# A minibinder for a bacterial DUF4440 protein

The target is a bacterial protein containing a DUF4440 domain.

Target sequence: MKFVIAVLLVFSTTAYGSYTTDEAEIIALLEKESTSWRQGDLEAHAECWNIQPYSRILVSEVNGTVRDIPPQIMVSPPPGAAGQGGTFEHSDYRFSVVGDSAWVSHHEVATASDGDKTYSYEIRLLERFNNEWKLVGQSIHIYDYGWDEGLMMPD

Starting binder, 69 residues: NDSDEEIARLLRRLLAKARKGDDDDEILDYVKSFSEEEKKELLSFLKIFAGDNPTEEDIVSFAQTMAAI

This is the structural model for those sequences.
């Protein structure tokens, strides 16, 4: 009498950081927007935005100053404002996508062309127009590296 | 045009200081070293973004903000 032992291998797969189609499209838009700004590709940068009457861009600085940026800068920046070079890394995405409306938060490490780094968390506000995601608002929260231990920051 | 090129030159210099981490007072001192014509062009340009009566401090604020983007 031969016993056949069937070993059932159960693989516990955690959900990897795969994104929905909408989330992937939004990430690609944000990469394009940050890349084109640094390259001085003003047409590509402006294509990332659809400025609306309710659009708003806020920057919170380390010293507690809050700056209210005219949103038109994103589609018609002053001469020399864009194209400064450098690199960036976006990470730590969190999404809320409901129909044609979304907001996302993420971390950014921006490295200037001389190697200096700036650290921020950002909220991006998006809407879908003609089946394309566009930015309609932004909030940038710049901070000093070495935040309080109550806020976990990956290295 | 020549005005756009001059504004771009001034902004690149301001942004370089802001990105090197100069504080508001250091950048303000740098702005104060500009010629009166240079300051006039920057302040006139800033009316588009900062309202009717921009100040030298508004130039500093704008430079710090653009450097953060």
């Amino acid at each position: 009498m031969k016993f056949v032992i069937a070993v059932l291998l159960v693989f516990s797969t955690t959900a990897y950081g795969s994104y929905t189609t909408d989330e992937a499209e939004i990430i690609a838009l944000l990469e394009k927007e940050s890349t084109s700004w640094r390259q001085g590709d003003l047409e590509a940068h402006a294509e990332c935005w659809n400025i609306q009457p309710y659009s708003r861009i806020l920057v919170s600085e380390v010293n507690g100053t809050v700056r209210d940026i005219p949103p038109q800068i994103m589609v018609s920046p002053p001469p020399g404002a864009a194209g400064q070079g450098g690199t960036f890394e976006h990470s730590d995405y969190r999404f809320s996508v409901v129909g044609d409306s979304a907001w996302v938060s993420h971390h950014e490490v921006a490295t200037a062309s001389d190697g200096d780094k700036t650290y921020s968390y950002e909220i991006r506000l998006l809407e879908r127009f003609n089946n394309e995601w566009k930015l309609v608002g932004q909030s940038i929260h710049i901070y000093d590296y070495g935040w309080d231990e109550g806020l976990m920051m990956p290295d | 045009n020549d005005s756009d090129e001059e504004i771009a030159r001034l902004l690149r210099r301001l942004l370089a200081k802001a990105r090197k981490g100069d504080d508001d007072d250091e950048i303000l001192d740098y702005v104060k070293s500009f010629s009166e014509e240079e300051k006039k062009e920057l302040l006139s340009f800033l009316k588009i973004f900062a309202g009717d009566n921009p100040t030298e401090e508004d130039i500093v604020s704008f430079a710090q903000t653009m450097a953060a983007i």

On the target, the site runs from Trp37 and a strand carrying Val59, past Ile69, Pro70 and Ile73, to a loop containing Pro78, Pro79 and Ala81. The binder meets it with helices 1, 3 and 4 and its last residue. All structures and outcomes here are computed predictions, untested by experiment. Each candidate mutates the parent sequence, the best binder so far, and is compared with it.

## p.Leu15Met

Leu15, in binder helix 1, rests on target Ala81. The mutation is predicted to be advantageous and enters the parent sequence. Methionine keeps the same partner, and its flexible, unbranched chain may fit the loop more comfortably.

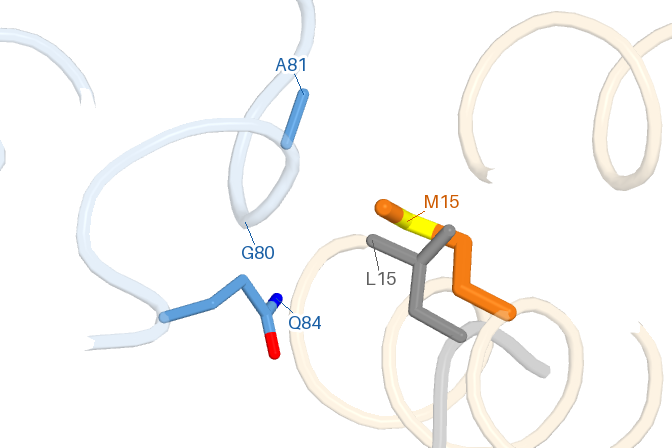
p.Leu15Met beside target Gly80, Ala81 and Gln84, with the old side chain gray, the new one orange and target residues blue. Throughout, dashed lines are the polar contacts of just the one model drawn; the text follows the consensus of the predictions, so the two can differ.

## p.Phe49Met + p.Ile69Glu

Phe49, in binder helix 3, grazes target Ile73, while the binder's terminal Ile69 lies against target Trp37, Ile69 and Met74. The pair is predicted to be severely damaging and is dropped. No reliable binding pose emerges. A charge on that nonpolar patch is a plausible cause, though losing the aromatic ring may also matter.

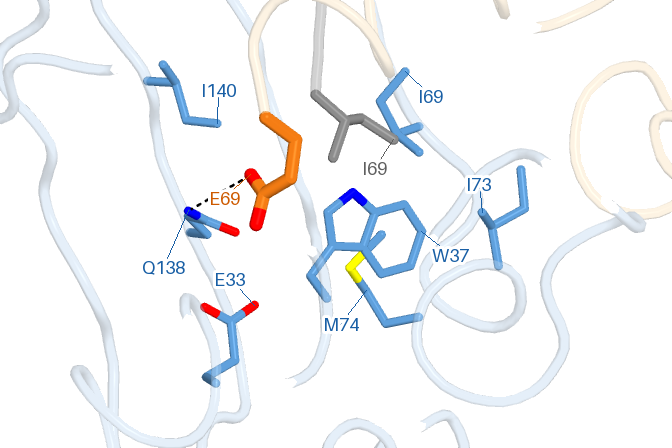
p.Ile69Glu near target Trp37, Ile69 and Met74.

## p.Ile7Leu

Ile7, in binder helix 1, contacts target Pro79. Leucine is predicted to be tolerated, without gain, so the parent sequence stands. It only brushes the proline, while binder Gln64 gains a hydrogen bond to target Arg67. Close packing at position 7 appears to matter little.

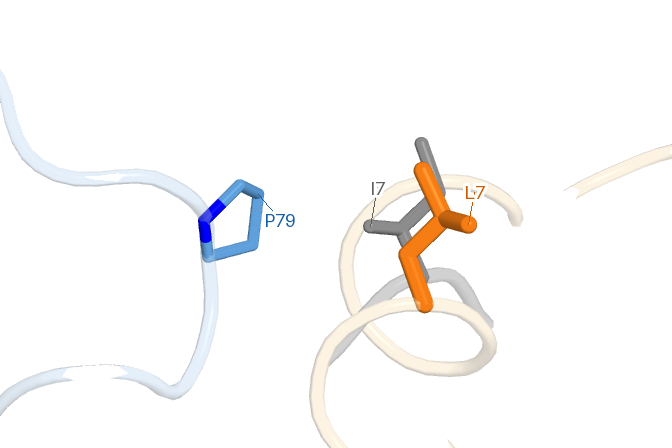
p.Ile7Leu beside target Pro79.

## p.Thr65Gly + p.Ile69Met

Thr65, in binder helix 4, sits on target Ile69, and binder Ile69 meets target Trp37, Ile69 and Met74. Together the mutations are predicted to be advantageous, and both are kept.

Gly65 makes little contact, while Met69 holds target Trp37 and Met74 and reaches target Ile57 and Ile140. Binder Phe62 gains target Ile73 and binder Arg19 hydrogen-bonds to target Gln84, although binder Met66 leaves target Trp37. Removing threonine may let the helix settle as methionine reaches further, but neither mutation is tested alone.

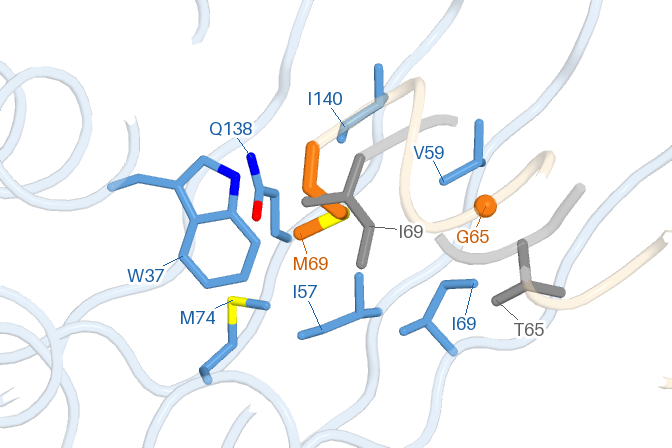
p.Thr65Gly + p.Ile69Met among target Trp37, Ile57, Ile69, Met74 and Ile140.

## p.Gln64Leu + p.Ala68Leu

In binder helix 4, Gln64 leans on target Arg67 and Ala68 on target Val59. This candidate is predicted to be damaging and is set aside. Leu64 retains its partner, Leu68 adds target Glu61 and Ile142, and binder Met66 gains target Pro78. However, binder Met69 loses target Trp37 and Ile57, suggesting that added bulk displaces the binder's end.

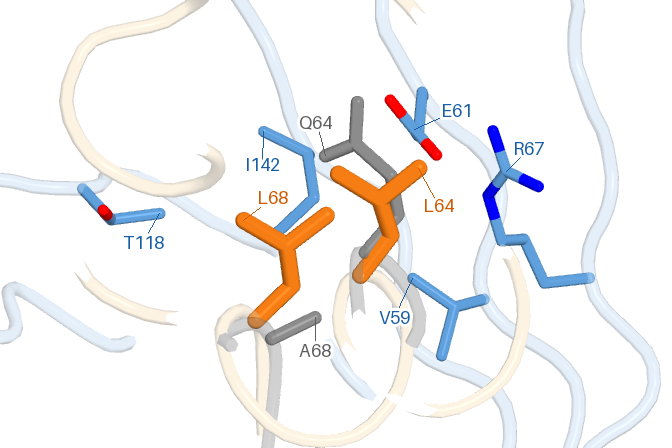
p.Gln64Leu + p.Ala68Leu near target Val59, Glu61, Arg67 and Ile142.

## p.Ala8Leu

Ala8, in binder helix 1, sits against target Pro79. Leucine is predicted to be severely damaging, and alanine stays. The candidate has no dependable pose, perhaps because a larger side chain crowds the proline loop.

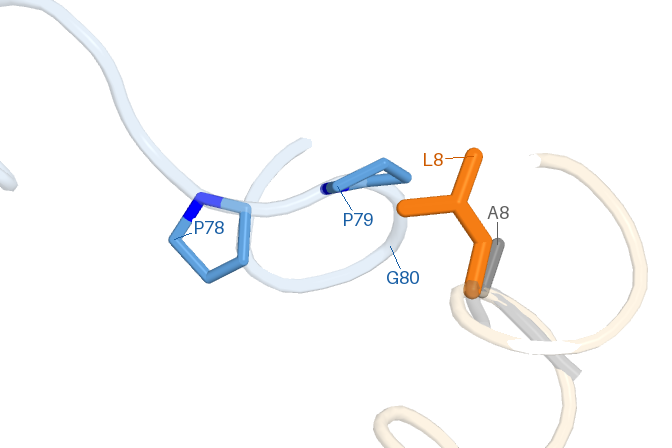
p.Ala8Leu laid onto the parent sequence's pose, beside target Pro78, Pro79 and Gly80.

## p.Phe45Thr

Phe45, in binder helix 3, covers target Pro78 and Pro79. Threonine is predicted to be advantageous and is carried forward. It scarcely reaches target Pro78, so new contacts do not explain the gain. A smaller residue may leave the loop more room.

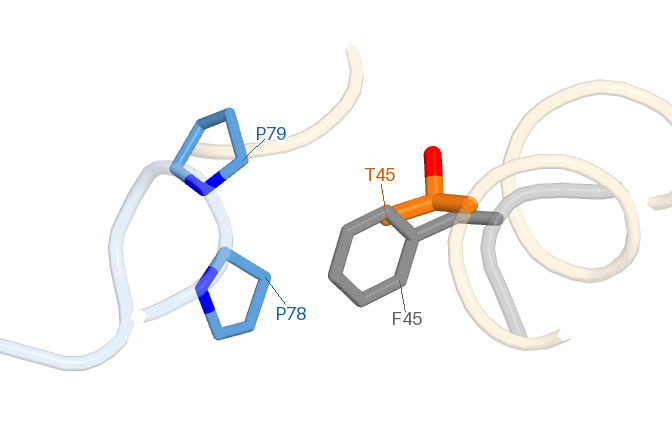
p.Phe45Thr beside target Pro78 and Pro79.

## p.Met15Arg

Binder Met15 now touches target Ala81 and Gln84. The prediction for arginine is strongly damaging, so methionine remains. Arg15 hydrogen-bonds to the backbone of target Ala81 and still meets target Gln84, while binder Arg19 forms a salt bridge with target Asp114. Yet binder Ser61 loses its hydrogen bond to target Arg67, and binder Met69 loses target Ile140. Replacing nonpolar packing with a charge may shift the whole binder.

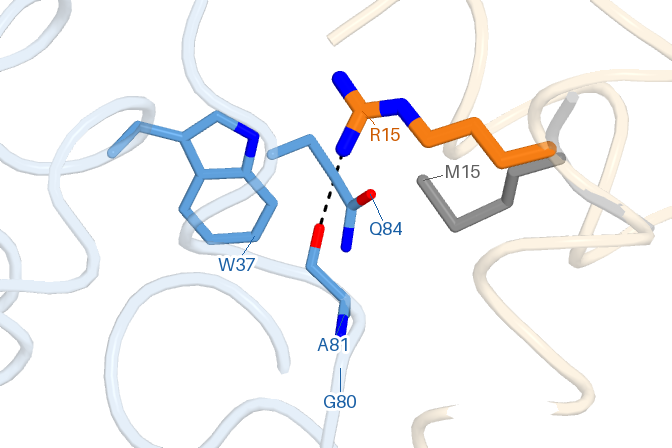
p.Met15Arg near target Trp37, Gly80, Ala81 and Gln84.

## p.Arg12His + p.Gly65Tyr

Arg12, in binder helix 1, lies along target Gly80 and Gln84. Binder Gly65 skims target Val59, Glu61, Arg67 and Ile69. The combination is predicted to be highly damaging and is discarded.

His12 hydrogen-bonds to target Gln84 and the Gly80 backbone, and Tyr65 presses on target Arg67 and Ile69. Meanwhile, binder Met15, Ser61 and Met69 lose target Ala81, Arg67 and Ile57, respectively. Tyrosine may wedge the surfaces apart, although histidine could share the blame.

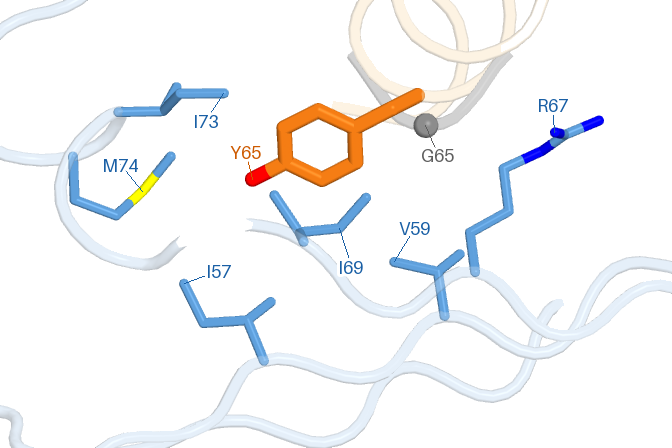
p.Gly65Tyr near target Ile57, Val59, Arg67 and Ile69.

## p.Met66Leu + p.Met69Leu

Met66, in binder helix 4, contacts target Ile73, and binder Met69 spans target Trp37, Ile57, Met74 and Ile140. The two leucines are predicted to be advantageous and join the parent sequence. Leu66 keeps target Ile73 and adds Ala81, while Leu69 retains only target Trp37 and Met74. Less flexible side chains may cost less to order on binding, though their separate contributions are unknown.

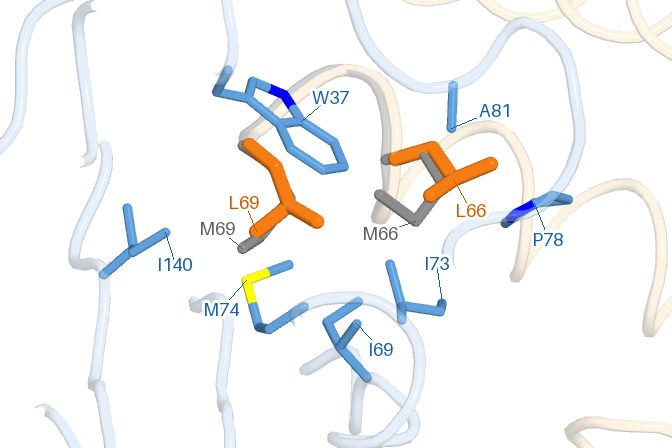
p.Met66Leu + p.Met69Leu among target Trp37, Ile73, Met74 and Ala81.

## p.Ala8Leu

Binder Ala8 still rests on target Pro79 in the updated parent sequence. Here leucine is predicted to be damaging, less severely than before, and is not kept. Leu8 touches target Pro79 and Gly80, and binder Arg12 gains hydrogen bonds to the backbone of target Gly80, Ala82 and Gly83. These additions apparently fail to offset the bulk.

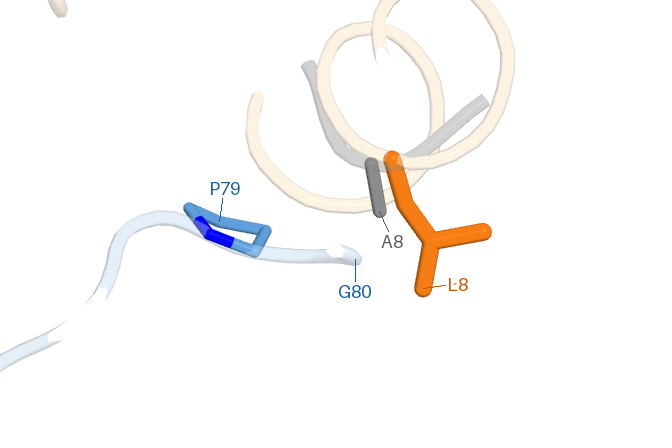
p.Ala8Leu beside target Pro79 and Gly80.

## p.Ala8Ile + p.Ser61Asp

Binder Ala8 contacts target Pro79, and Ser61, in binder helix 4, hydrogen-bonds to target Arg67. Predicted to be damaging, this pair leaves the parent sequence unchanged. Asp61 forms a salt bridge with that arginine, Ile8 adds target Gly80, and binder Arg12 bonds to the target loop's backbone, but binder Asp4 loses target Pro79. Crowding at position 8 would fit the leucine results, although aspartate's own effect is unresolved.

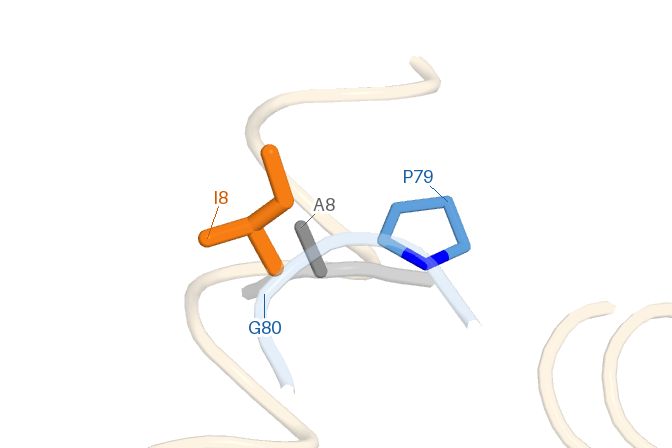
p.Ala8Ile beside target Pro79 and Gly80.

## p.Asn1Ser + p.Ile7Val + p.Phe49Tyr

Binder Asn1 has no lasting target contact, binder Ile7 meets target Pro79, and binder Phe49 lies across target Pro70, Gln72, Ile73 and Pro78. All three mutations are adopted, as the set is predicted to be advantageous.

Ser1 remains free and Val7 keeps its proline. Tyr49 gives up target Gln72 but retains the other partners and hydrogen-bonds to the backbone of target Ser76. Adding a hydroxyl while preserving ring packing is a plausible benefit, though it is not isolated.

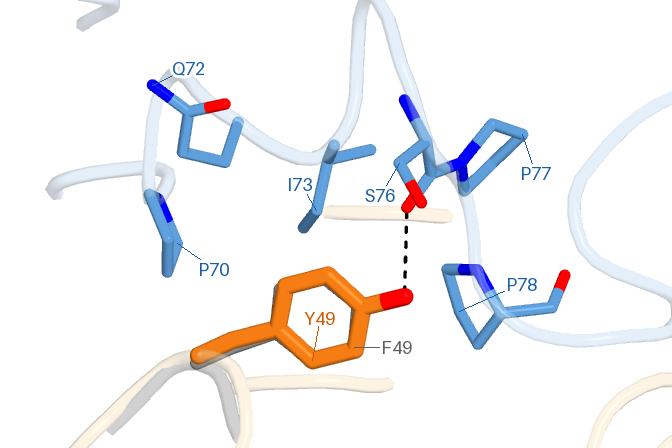
p.Phe49Tyr among target Pro70, Ile73, Ser76 and Pro78.

## p.Ser3Thr + p.Lys40Gln + p.Gln64Phe

Binder Ser3 and Lys40 make no persistent target contact, while binder Gln64 touches target Arg67. The candidate is predicted to be tolerated but offers no gain, and is not adopted. Thr3 and Gln40 stay clear, and Phe64 covers target Glu61 and Arg67. That extra packing may be cancelled as binder Arg12 loses target Gly80 and binder Ser61 loses its bond to target Arg67.

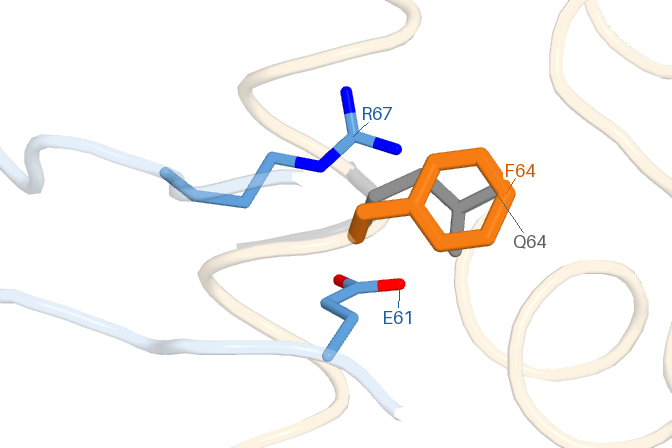
p.Gln64Phe beside target Glu61 and Arg67.

## p.Ser44Asp

Ser44, in binder helix 3, has no steady partner on the target. Aspartate is predicted to be neutral, so serine stays. The new side chain also makes no steady contact, which probably explains the indifference.

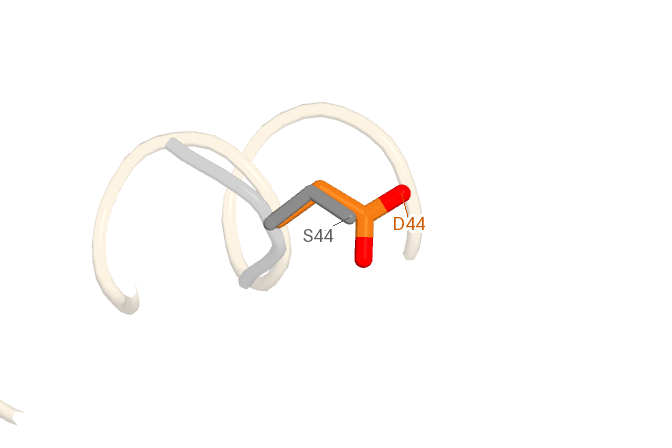
p.Ser44Asp, with no target residue close enough to draw.

## p.Leu11Met + p.Arg19Phe + p.Thr45Ile

In binder helix 1, Leu11 rests on target Pro78 and Arg19 now lacks a stable contact. Binder Thr45 grazes the same proline. These mutations are predicted to be strongly damaging, and none is retained.

Met11 adds target Gly80, Phe19 meets target Ala112 and Asp116, and Ile45 sits more firmly on target Pro78. Binder Arg12 and Ser61 lose target Gly80 and Arg67, but the same losses were tolerated earlier. Crowding the loop or covering an aspartate with a nonpolar ring might be responsible.

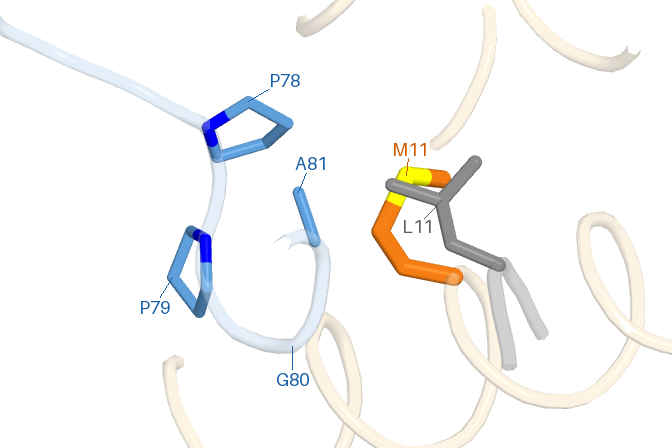
p.Leu11Met beside target Pro78, Pro79, Gly80 and Ala81.

## p.Asp22Tyr + p.Leu43Lys + p.Gln64Phe

Binder Asp22 and Leu43 have no consistent target contact, and binder Gln64 lies against target Arg67. The mutations are predicted to be tolerated, with no improvement, so the parent sequence stands. Tyr22 and Lys43 do not engage the target. Phe64 again adds target Glu61, suggesting that extra coverage there brings little.

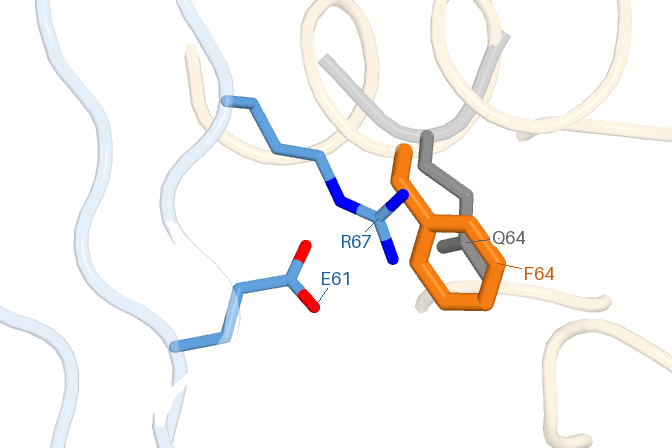
p.Gln64Phe next to target Glu61 and Arg67.

## The resulting design

The best design carries p.Asn1Ser + p.Ile7Val + p.Leu15Met + p.Phe45Thr + p.Phe49Tyr + p.Thr65Gly + p.Met66Leu + p.Ile69Leu. It is predicted to be far better than the start, with a confidently modelled interface.

Final sequence: SDSDEEVARLLRRLMAKARKGDDDDEILDYVKSFSEEEKKELLSTLKIYAGDNPTEEDIVSFAQGLAAL

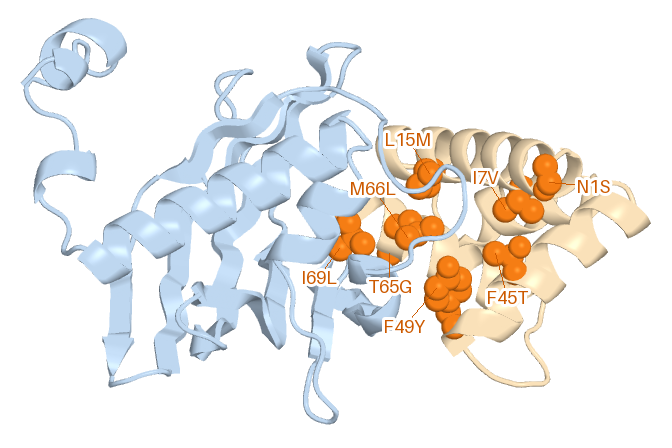
The whole final complex, with the target pale blue, the binder pale orange and side chains that differ from the start as orange spheres.

## What the target wants

The predictions favor compact, largely nonpolar packing along the target's Pro78 to Ala81 loop, supplied by binder Val7, Ala8, Leu11 and Met15. Position 8 does best as alanine, position 15 as methionine, and position 45 with threonine in place of phenylalanine.

Around target Ile73, the favored design uses binder Tyr49, Phe62 and Leu66, with the tyrosine also bonding to the target's Ser76 backbone. Binder Leu69 covers target Trp37 and Met74, following small residues at 65 and 68. On the polar side, binder Ser61 and Asp24 engage target Arg67, and binder Lys20 pairs with target Asp114 and Asp116, although those salt bridges are never probed directly.

The clearest things to avoid in the binder are bulk at position 8 and arginine at 15. Combined mutations also caution against a charge at 69 and large side chains at 65 or 68. Added contacts often accompany worse predictions, so the models favor a fit that preserves packing across the whole site.